# Nanobody mutations against a PRD domain protein from Propionispira

Target, a PRD domain-containing protein from Propionispira (possibly one domain of a longer protein): MKTKVLQQILRDASLDAEGNVLLKKTLDDIEEILIDTRNCIPDERYLAVGHHMAEVIKRAQRGEVLAKIDQDTEDQIEGSYKEKSRNILTSLKSLGDTTTSSSEIILLAIHLQCASNGF

Starting nanobody (VHH): QVQLVESGGGLVQAGGSLRLSCAASGSIDLVINYGWYRQAPGKQRELVAAILLFGRLKYADSVKGRFTISRDNAKNTVYLQMNSLKPGDTAVYYCNLLLIENSQLKNYWGQGTQVTVSS

Here is the predicted structure of the unmutated complex.
């Protein structure tokens, strides 16, 4: 990930010190997952993923729970991306158990699958 | 905020054709589903056609072979080509987008466009 993209994500997120550490770690883990893609990932897609991860961290710090995502939407997402998403979100369990809710897993999986498929 | 504007409705004789357009404006991050729904007086709104994430298409059984959904990615516009129209196709047609906004899934609906099929 380009240094300028990471710095933009950190500026936009406006997280506390703990949040910034967690965001940087999860973005490193996400980049490792995406390195196997045959597509060059645009800066805008990295920004979208980073902004989403910032919101995951904010929701966890606030104890906020996402609305349930319907089965028809979940069924569109490959199981491999749900597993990758779960692994990323498990690294945030220091912020509480809401980070691994079904809705959090599905939303991050959408971002991962879209990034990997050139969306 | 996303706004959806449908156009292309009107009065048409049975056997005729219409093409509906739905232009999406505003700040759009990621669209999950594009859809056309319809509602006849006194009836529930029903799915007519959808483009799902990664391009899979869905059609109601009553319109298969007659209606075609398509989109223009560059314009954030979705179309419904309606051929071989029947009086039973008379309804208000609504555009719908399921998209990610502010790290959450959101449904947006247009105001609807009337399609009237005369016998």
């Amino acid at each position: 990930m380009k240094t300028k993209v990471l710095q933009q994500i950190l500026r936009d997120a406006s997280l506390d010190a703990e949040g910034n550490v967690l965001l940087k770690k999860t973005l490193d883990d996400i980049e490792e997952i995406l390195i196997d893609t045959r597509n060059c990932i645009p800066d805008e897609r990295y920004l979208a993923v980073g902004h989403h991860m910032a919101e995951v961290i904010k929701r966890a710090q606030r104890g906020e729970v996402l609305a349930k995502i319907d089965q028809d939407t979940e069924d569109q997402i490959e199981g491999s991306y749900k597993e990758k998403s779960r692994n990323i979100l498990t690294s945030l369990k220091s912020l509480g158990d809401t980070t691994t809710s079904s809705s959090e897993i599905i939303l991050l999986a959408i971002h991962l699958q879209c990034a990997s498929n050139g969306f | 905020q996303v706004q959806l504007v449908e156009s292309g409705g009107g009065l048409v004789q049975a056997g005729g054709s219409l093409r509906l357009s739905c232009a999406a404006s505003g700040s759009i991050d990621l669209v999950i589903n594009y859809g056309w729904y319809r509602q006849a007086p006194g009836k529930q709104r029903e799915l007519v056609a959808a483009i799902l994430l990664f391009g899979r298409l869905k059609y109601a059984d009553s319109v298969k072979g007659r209606f075609t959904i398509s989109r223009d990615n560059a314009k954030n516009t979705v179309y419904l080509q309606m051929n071989s129209l029947k009086p039973g196709d008379t309804a208000v047609y609504y555009c719908n987008l399921l998209l990610i906004e502010n790290s959450q899934l959101k449904n947006y609906w247009g105001q609807g466009t009337q399609v009237t099929v005369s016998s």

Both chains are numbered sequentially from the first residue shown, so the nanobody numbers follow no antibody scheme. All structures and outcomes here are computed, not measured at the bench.

## The site

In the starting model, all three CDRs touch the target. CDR1 contributes Asp29, in a salt bridge with target Arg45, plus Leu30 against Cys114, Ile32 against Ile110 and Asn33 hydrogen-bonded to Gln76. In CDR2, Leu52 and Leu53 sit around Gln76 and Cys114, and Phe54 lies over Gln113, Cys114, Asn117 and Phe119. CDR3 places Ile100 on His111, Ser103 among His52, Glu55 and Arg59, Gln104 on Leu66, and Leu105 on Ile69 and Leu107. The surface is therefore mixed: greasy patches are interleaved with polar and charged side chains.

Each trial changes the best design so far, called the incumbent.

## Trial 1: p.Asp29Gly

The mutation removes the CDR1 side chain that forms a salt bridge with target Arg45. Glycine has no side chain to replace it.

The mutant is about as good a predicted binder as the incumbent, which stays in place. Gly29 makes no lasting contact with the target. The lost charge pair seems to contribute little in the model, perhaps because water can serve both charges almost as well.

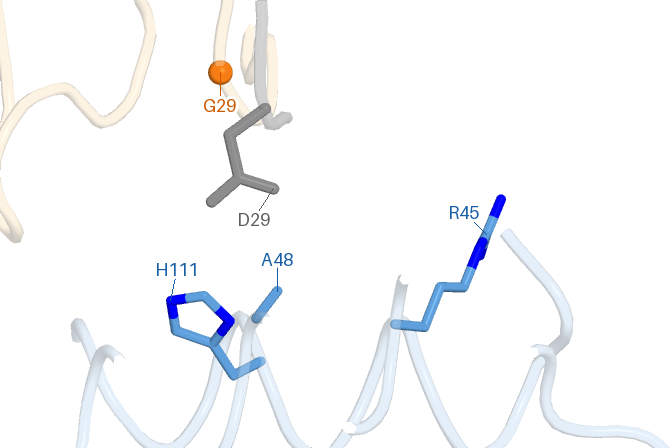
p.Asp29Gly in CDR1 near target residues Arg45, Ala48 and His111, with the old side chain in gray, the new one in orange and the target's residues in blue. Dashes in these pictures mark polar contacts in a single prediction; a bond that most other predictions lack is treated as absent in the text.

## Trial 2: p.Asn102Asp

Asn102 is in CDR3 but has no lasting contact with the target. The mutation swaps a neutral amide for a negatively charged acid of similar size.

No real difference is predicted, and the incumbent stays. Asp102 also remains clear of the target, so the new charge probably has no close partner to attract or repel.

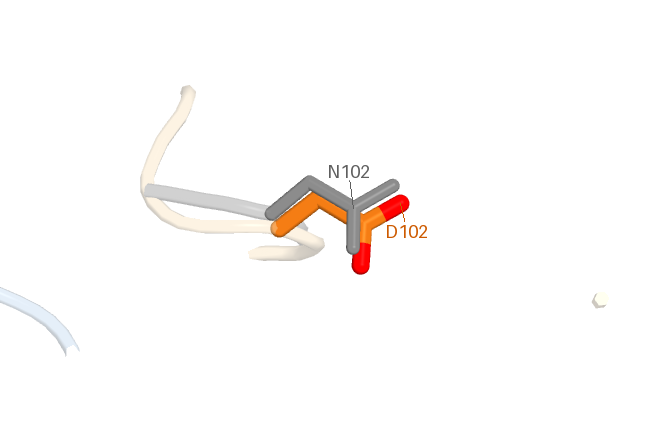
p.Asn102Asp in CDR3, where no target residue is close enough to be drawn.

## Trial 3: p.Phe54Leu

Phe54, in CDR2, covers target residues Gln113, Cys114, Asn117 and Phe119. Leucine keeps the position hydrophobic but replaces the aromatic ring with a smaller, branched chain.

The leucine version is a better predicted binder and becomes the incumbent. Leu54 still rests on Gln113, Asn117 and Phe119, giving up only Cys114, while neighboring Leu53 now also packs against Gln76. A smaller side chain probably suits this spot and lets its neighbor settle closer.

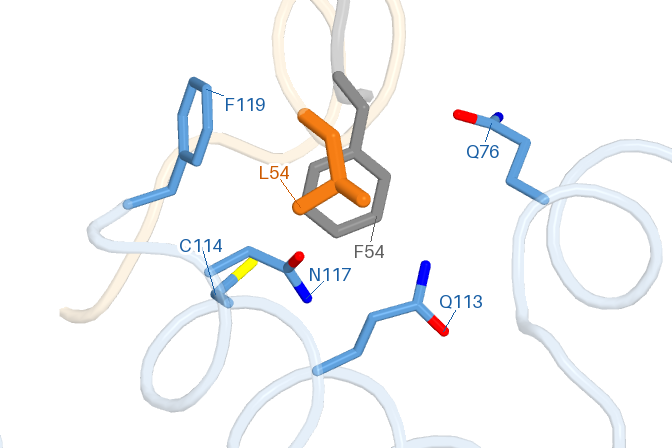
p.Phe54Leu in CDR2 beside target residues Gln76, Gln113, Cys114, Asn117 and Phe119.

## Trial 4: p.Leu54Tyr

The same position changes again, now from the incumbent's leucine, which lies on Gln113, Asn117 and Phe119. Tyrosine restores an aromatic ring and adds a hydroxyl group.

This is a poorer predicted binder, so Leu54 is kept. Tyr54 does find hydrogen bonds to target Glu78 and Gln113, but it leaves Phe119, and Leu53 loses Cys114. The polar gains apparently do not repay the disturbed hydrophobic packing.

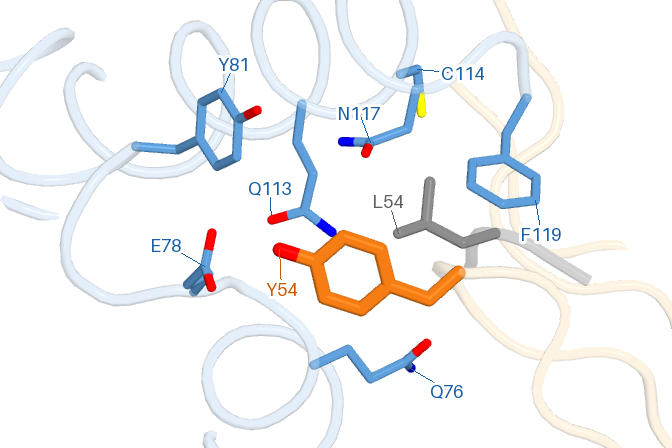
p.Leu54Tyr in CDR2 near target residues Gln76, Glu78, Tyr81, Gln113, Cys114, Asn117 and Phe119.

## Trial 5: p.Leu53Ala, p.Ser103Asn and p.Leu105Lys

Three contact residues change together. Leu53 packs on Gln76 and Cys114, and its backbone hydrogen-bonds to Gln76. Ser103 hydrogen-bonds to His52 and Arg59, touches Glu55, and makes a further backbone hydrogen bond to Arg59. Leu105 sits on Ile69.

The triple mutant is a far poorer predicted binder, and the incumbent stays. The model no longer places these residues reliably against the target, so new contacts cannot be read. Alanine removes hydrophobic bulk and lysine puts a charge where a greasy side chain was, and either could hurt, but the trial cannot divide the blame.

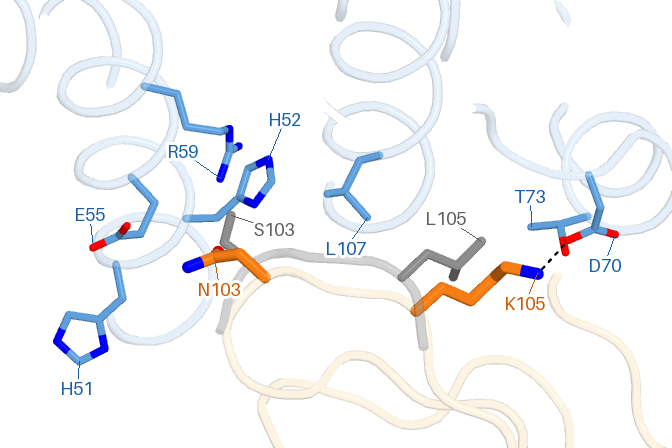
p.Ser103Asn and p.Leu105Lys in CDR3 with target residues His51, His52, Glu55, Arg59, Asp70, Thr73 and Leu107.

## Trial 6: p.Ser103Arg

Here Ser103 changes alone. The small residue hydrogen-bonds to His52 and Arg59 and touches Glu55, while its backbone also bonds to Arg59. Arginine is much longer and positively charged.

As a predicted binder the mutant is far poorer, and Ser103 remains. Arg103 keeps its contact with Glu55 but loses the hydrogen bonds to His52 and Arg59, including the backbone one. A likely reason is that a long, positive side chain is unwelcome so close to the target's own Arg59.

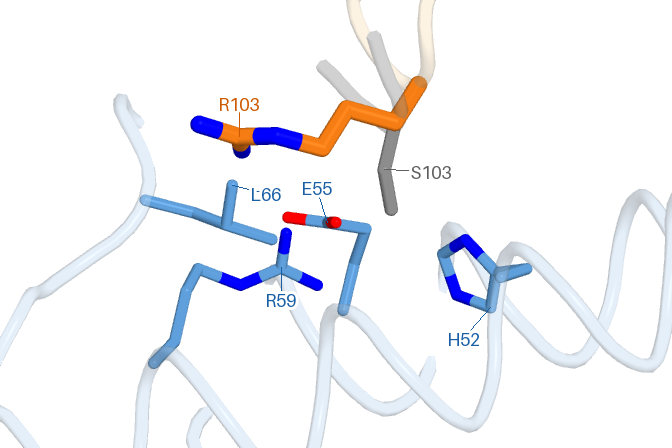
p.Ser103Arg in CDR3 near target residues His52, Glu55, Arg59 and Leu66.

## Trial 7: p.Asn33His and p.Leu52Tyr

Both mutated residues meet target Gln76: Asn33 of CDR1 through a hydrogen bond, Leu52 of CDR2 by packing. Histidine and tyrosine are both larger, ringed replacements.

The pair makes a far poorer predicted binder and is not carried forward. Tyr52 still packs on Gln76, but His33 has only a faint contact there, and Leu53 loses its own packing on the same residue. Two rings may be too much bulk around one glutamine, though the trial does not show which mutation matters more.

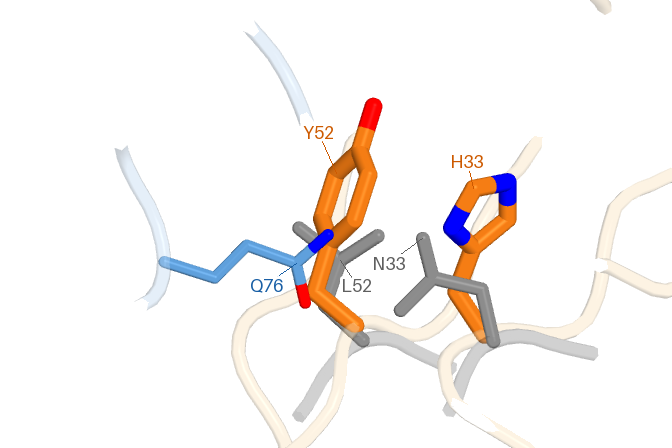
p.Asn33His and p.Leu52Tyr around target residue Gln76.

## Trial 8: p.Ser103Gly and p.Gln104Arg

Two neighbors in CDR3 change. Ser103 has its hydrogen bonds to His52 and Arg59 and its contact with Glu55, while Gln104 only grazes Leu66 and Leu107. Glycine removes one side chain, and arginine lengthens and charges the other.

Together they give a better predicted binder, the new incumbent. Gly103 retains the backbone hydrogen bond to Arg59. Arg104 forms a salt bridge with Glu64, although it also lies near the like-charged Arg59 and Arg62. In CDR1, Leu30 gains packing on Ile110 and His111. The new salt bridge may help, but the benefit belongs to the pair until one is tested alone.

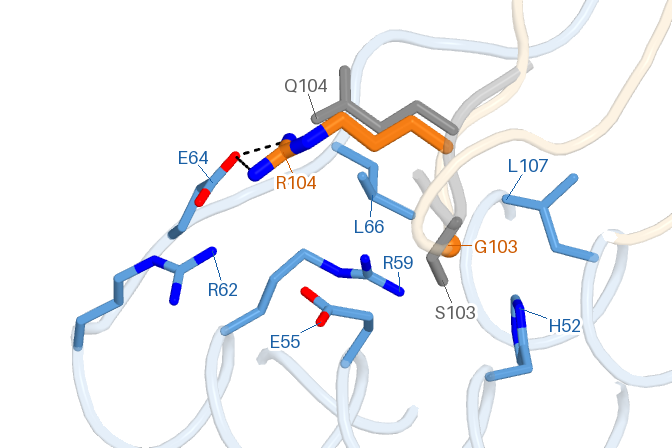
p.Ser103Gly and p.Gln104Arg in CDR3 with target residues His52, Glu55, Arg59, Arg62, Glu64, Leu66 and Leu107.

## Trial 9: p.Gly55Val

Gly55, in CDR2, lies at the edge of Phe119 with only a slight contact. Valine adds a compact hydrophobic side chain.

The result is a poorer predicted binder, and Gly55 stays. Val55 does pack on Phe119, and Ile100 gains His111. Elsewhere, however, Asn33 and the backbone of Leu53 both lose their hydrogen bonds to Gln76, and Leu30 leaves Ile110. The added greasy contact probably does not pay for those losses.

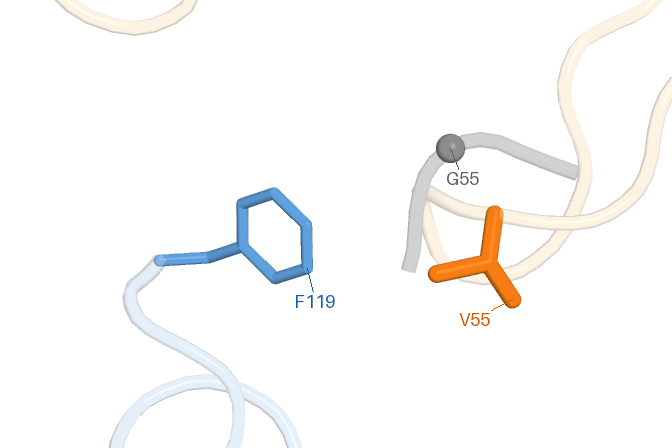
p.Gly55Val in CDR2 facing target residue Phe119.

## Trial 10: p.Ile28Leu

Ile28 belongs to CDR1 but makes no lasting contact with the target. Leucine is an isomer of isoleucine, equally hydrophobic.

The two designs are predicted to bind about equally well, and the incumbent stays. Leu28 is also out of reach. Leu53 loses its packing on Cys114 and Leu98 its packing on Thr73, with no visible effect on the ranking, so these contacts may be minor.

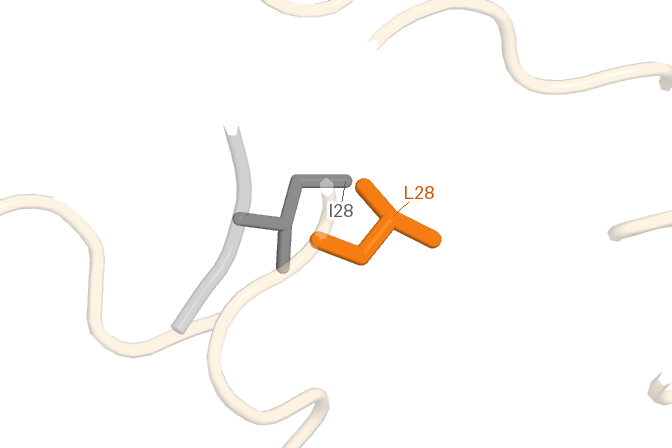
p.Ile28Leu in CDR1, with no target residue close enough to be drawn.

## Trial 11: p.Leu54Ile

Leu54 packs on Gln113, Asn117 and Phe119. Isoleucine has the same size and greasiness but branches closer to the backbone.

Nothing separates the mutant from the incumbent as a predicted binder, so leucine is kept. Ile54 touches the same target residues, which fits a position that accepts either medium-sized aliphatic side chain.

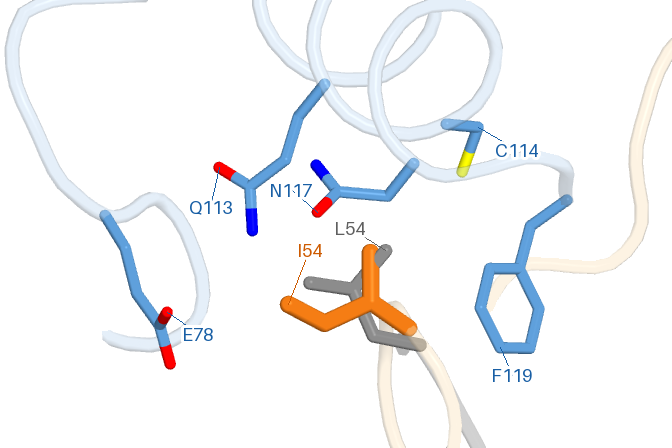
p.Leu54Ile in CDR2 beside target residues Glu78, Gln113, Cys114, Asn117 and Phe119.

## Trial 12: p.Asp29Gly, p.Gly55Asp and p.Leu98Lys

One mutation falls in each CDR. Asp29 now has only slight contact with Arg45, Ala48 and His111. Gly55 grazes Phe119, and Leu98 of CDR3 packs on Thr73.

The triple mutant is a better predicted binder and takes over as the incumbent. Lys98 forms a salt bridge with target Asp70 and a hydrogen bond to Thr73, Asp55 packs on Phe119, and Gly29 touches nothing lasting. Ile32 gains Thr73, while Leu53 gives up Cys114. The opposite charges of Lys98 and Asp70 offer a plausible reason, but the separate contributions remain unresolved. In the earlier background, p.Asp29Gly alone made no real difference.

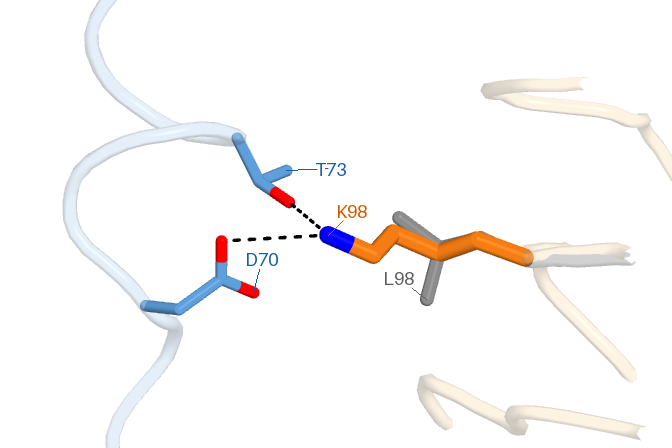
p.Leu98Lys in CDR3 with target residues Asp70 and Thr73.

## Trial 13: p.Asn33Lys, p.Leu52Arg and p.Gly103Ser

Asn33 hydrogen-bonds to Gln76, and Leu52 packs on it. Gly103 offers its backbone hydrogen bond to Arg59. The mutations add two positive charges and bring back the original serine.

A poorer predicted binder results, and the incumbent stays. Ser103 regains a hydrogen bond to His52 and contact with His52 and Glu55, keeping its backbone bond to Arg59. Arg52 still packs on Gln76, but Lys33 loses the hydrogen bond there and only approaches Asp72, and Ile32 leaves Thr73. The lost Gln76 bond is one likely cost, though the mutations are not separated.

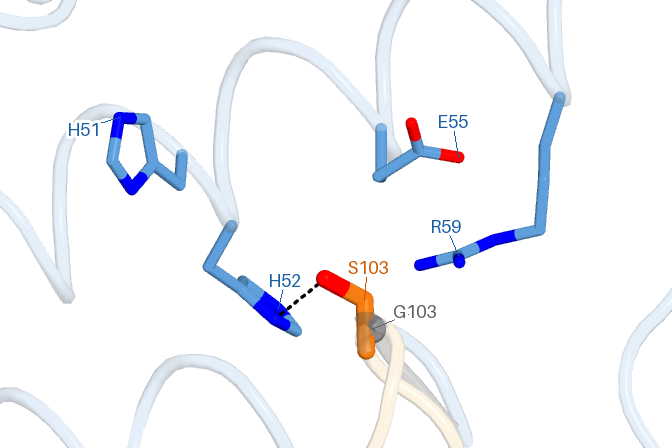
p.Gly103Ser in CDR3 near target residues His51, His52, Glu55 and Arg59.

## Trial 14: p.Leu52Thr, p.Leu54Ile and p.Lys98Leu

Leu52 packs on Gln76, Leu54 on Asn117 and Phe119, and Lys98 holds its salt bridge with Asp70 and hydrogen bond to Thr73. The last mutation restores the starting leucine.

This combination is a far poorer predicted binder and is dropped. Thr52 still packs on Gln76, Ile54 keeps only Phe119, and Leu98 has just a weak contact with Thr73. Arg104 gains Leu66, while Leu53 loses Ile110. Losing the charge pair with Asp70 probably hurts, but the size of the drop cannot be assigned to it alone.

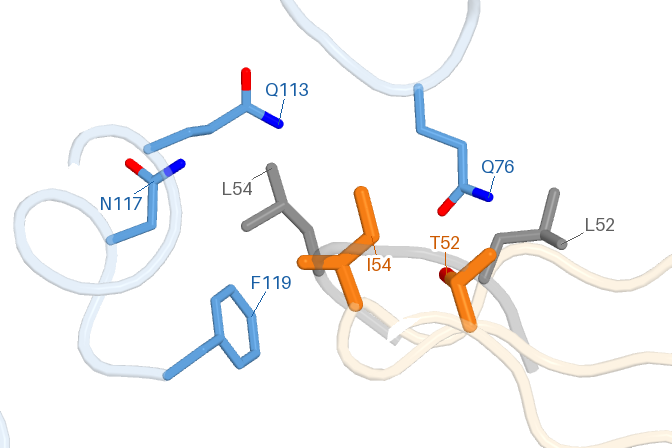
p.Leu52Thr and p.Leu54Ile in CDR2 with target residues Gln76, Gln113, Asn117 and Phe119.

## Trial 15: p.Arg104Thr

Arg104 has its salt bridge with Glu64 but sits close to Arg59 and Arg62. Threonine is short and uncharged.

The change leaves the predicted binder about as good as before, and Arg104 is retained. Thr104 packs on Leu66 instead. Attraction to Glu64 and repulsion from the two arginines may largely cancel, leaving little to lose.

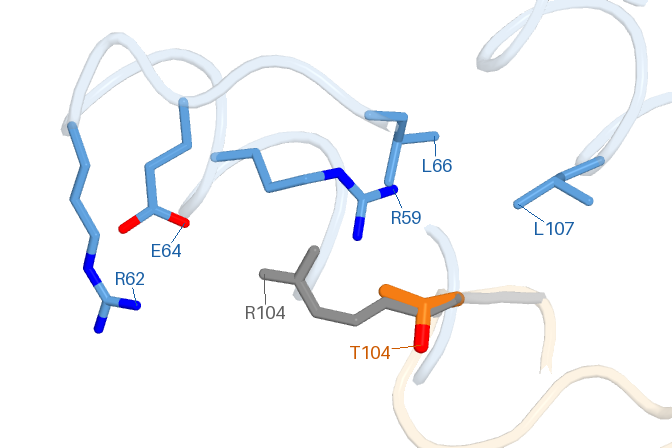
p.Arg104Thr in CDR3 among target residues Arg59, Arg62, Glu64, Leu66 and Leu107.

## Trial 16: p.Leu30Ile and p.Leu52Val

Leu30 packs on Ile110, His111 and Cys114, and Leu52 on Gln76. Both replacements are hydrophobic and branch close to the backbone.

Despite such mild chemistry, the double mutant is a far poorer predicted binder, and the incumbent stays. Ile30 moves to Ala48, while Val52 still packs on Gln76. Arg56 gains a hydrogen bond to the backbone of Gln76, Ile100 gains His111 and Arg104 gains Leu66. Against that, Leu53 loses its backbone bond to Gln76, Ile32 loses Thr73 and Leu54 loses Asn117. These scattered losses fit the drop without showing which mutation starts it.

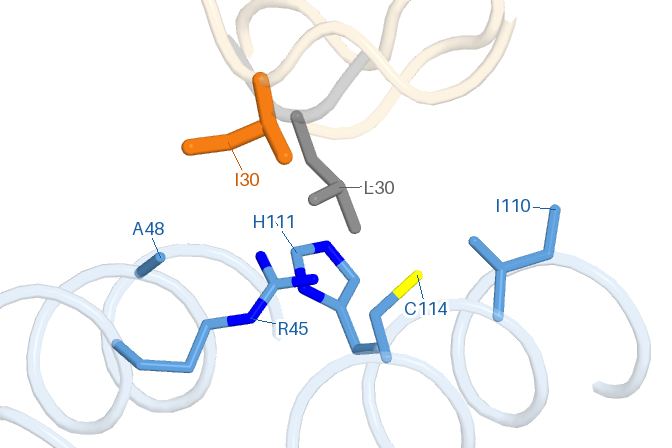
p.Leu30Ile in CDR1 near target residues Arg45, Ala48, Ile110, His111 and Cys114.

## Trial 17: p.Leu30Thr

Leu30 changes alone, from its place on Ile110, His111 and Cys114. Threonine is smaller and partly polar.

Predicted binding is about level with the incumbent, which is kept. Thr30 holds on to His111 only, and Ile100 gains contact with that same residue, which may make up for part of the lost packing.

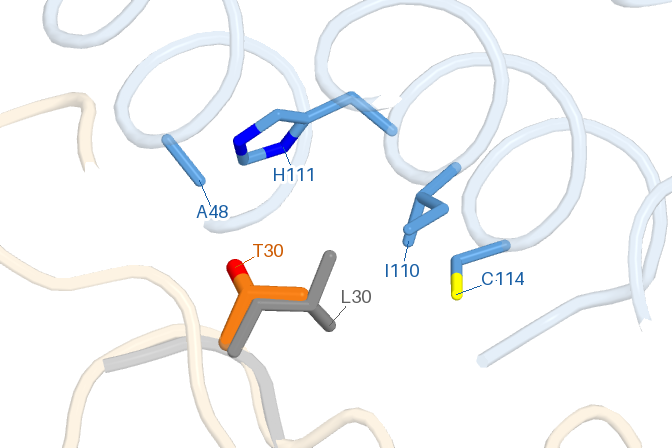
p.Leu30Thr in CDR1 with target residues Ala48, Ile110, His111 and Cys114.

## Trial 18: p.Ile32Asn and p.Leu53Ser

Ile32 packs on Thr73 and Ile110. Leu53 packs on Gln76 and Ile110, and its backbone hydrogen-bonds to Gln76. Both hydrophobic side chains become polar.

The double mutant is a far poorer predicted binder, and the incumbent stands. Neither new residue can be placed with confidence, so there are no contacts to interpret. Removing two greasy side chains that share Ile110 is a likely cause, with the shares unknown.

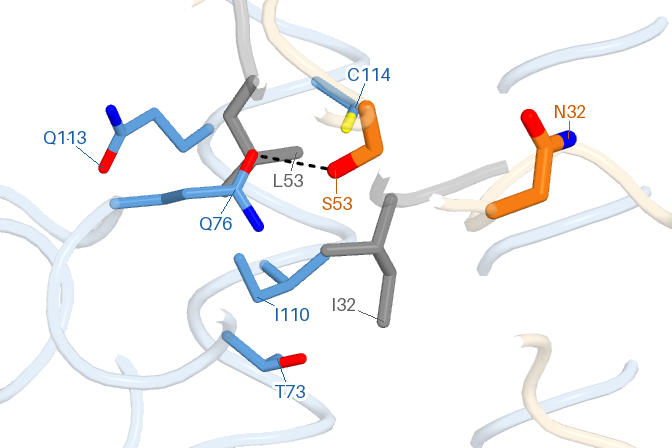
p.Ile32Asn and p.Leu53Ser near target residues Thr73, Gln76, Ile110, Gln113 and Cys114.

## The final design

The best design is the incumbent from trial 12. It carries p.Asp29Gly, p.Phe54Leu, p.Gly55Asp, p.Leu98Lys, p.Ser103Gly and p.Gln104Arg, and is a far better predicted binder than the start.

Final nanobody: QVQLVESGGGLVQAGGSLRLSCAASGSIGLVINYGWYRQAPGKQRELVAAILLLDRLKYADSVKGRFTISRDNAKNTVYLQMNSLKPGDTAVYYCNLKLIENGRLKNYWGQGTQVTVSS

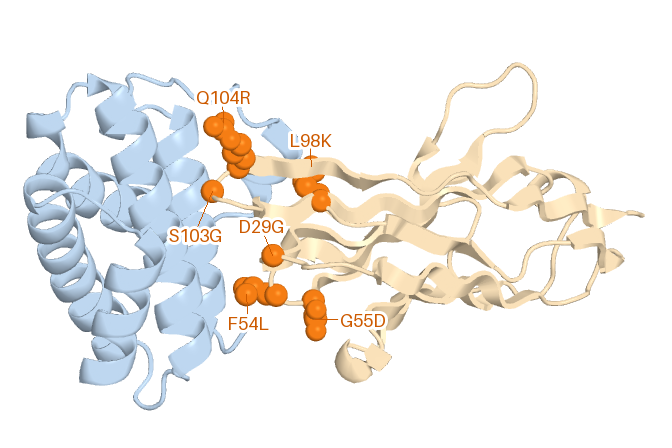
The whole final complex, with the target in pale blue, the binder in pale orange and the side chains that differ from the start as orange spheres.

## What this target wants from a binder

The predictions favor a hydrophobic center built from binder Ile32, Leu52 and Leu53, set around target Thr73, Gln76 and Ile110. Every design that alters Leu52 or Leu53 ranks lower, as does the one that alters Ile32, but always in company, so their individual weights are uncertain. Asn33, with its hydrogen bond to Gln76, also looks worth keeping, with the same caveat.

Position 54 is clearer, because its variants are tested alone: a medium aliphatic side chain is favored over an aromatic one beside Asn117 and Phe119. At 55, valine is disfavored, while aspartate appears only within a successful combination.

In CDR3, a positive side chain at 98 suits Asp70, although it is never isolated. Position 103 favors something small near Arg59, and arginine there is predicted to be very costly. Leu105, against Ile69 and Leu107, is best left hydrophobic, on the evidence of one combined trial. Position 104 tolerates arginine or threonine.

Positions 28, 29, 30 and 102 leave room for change, at least for the single mutations tried. The main things to avoid are bulk or charge around Gln76, long positive side chains beside Arg59, and trading the central packing for new contacts at the edge.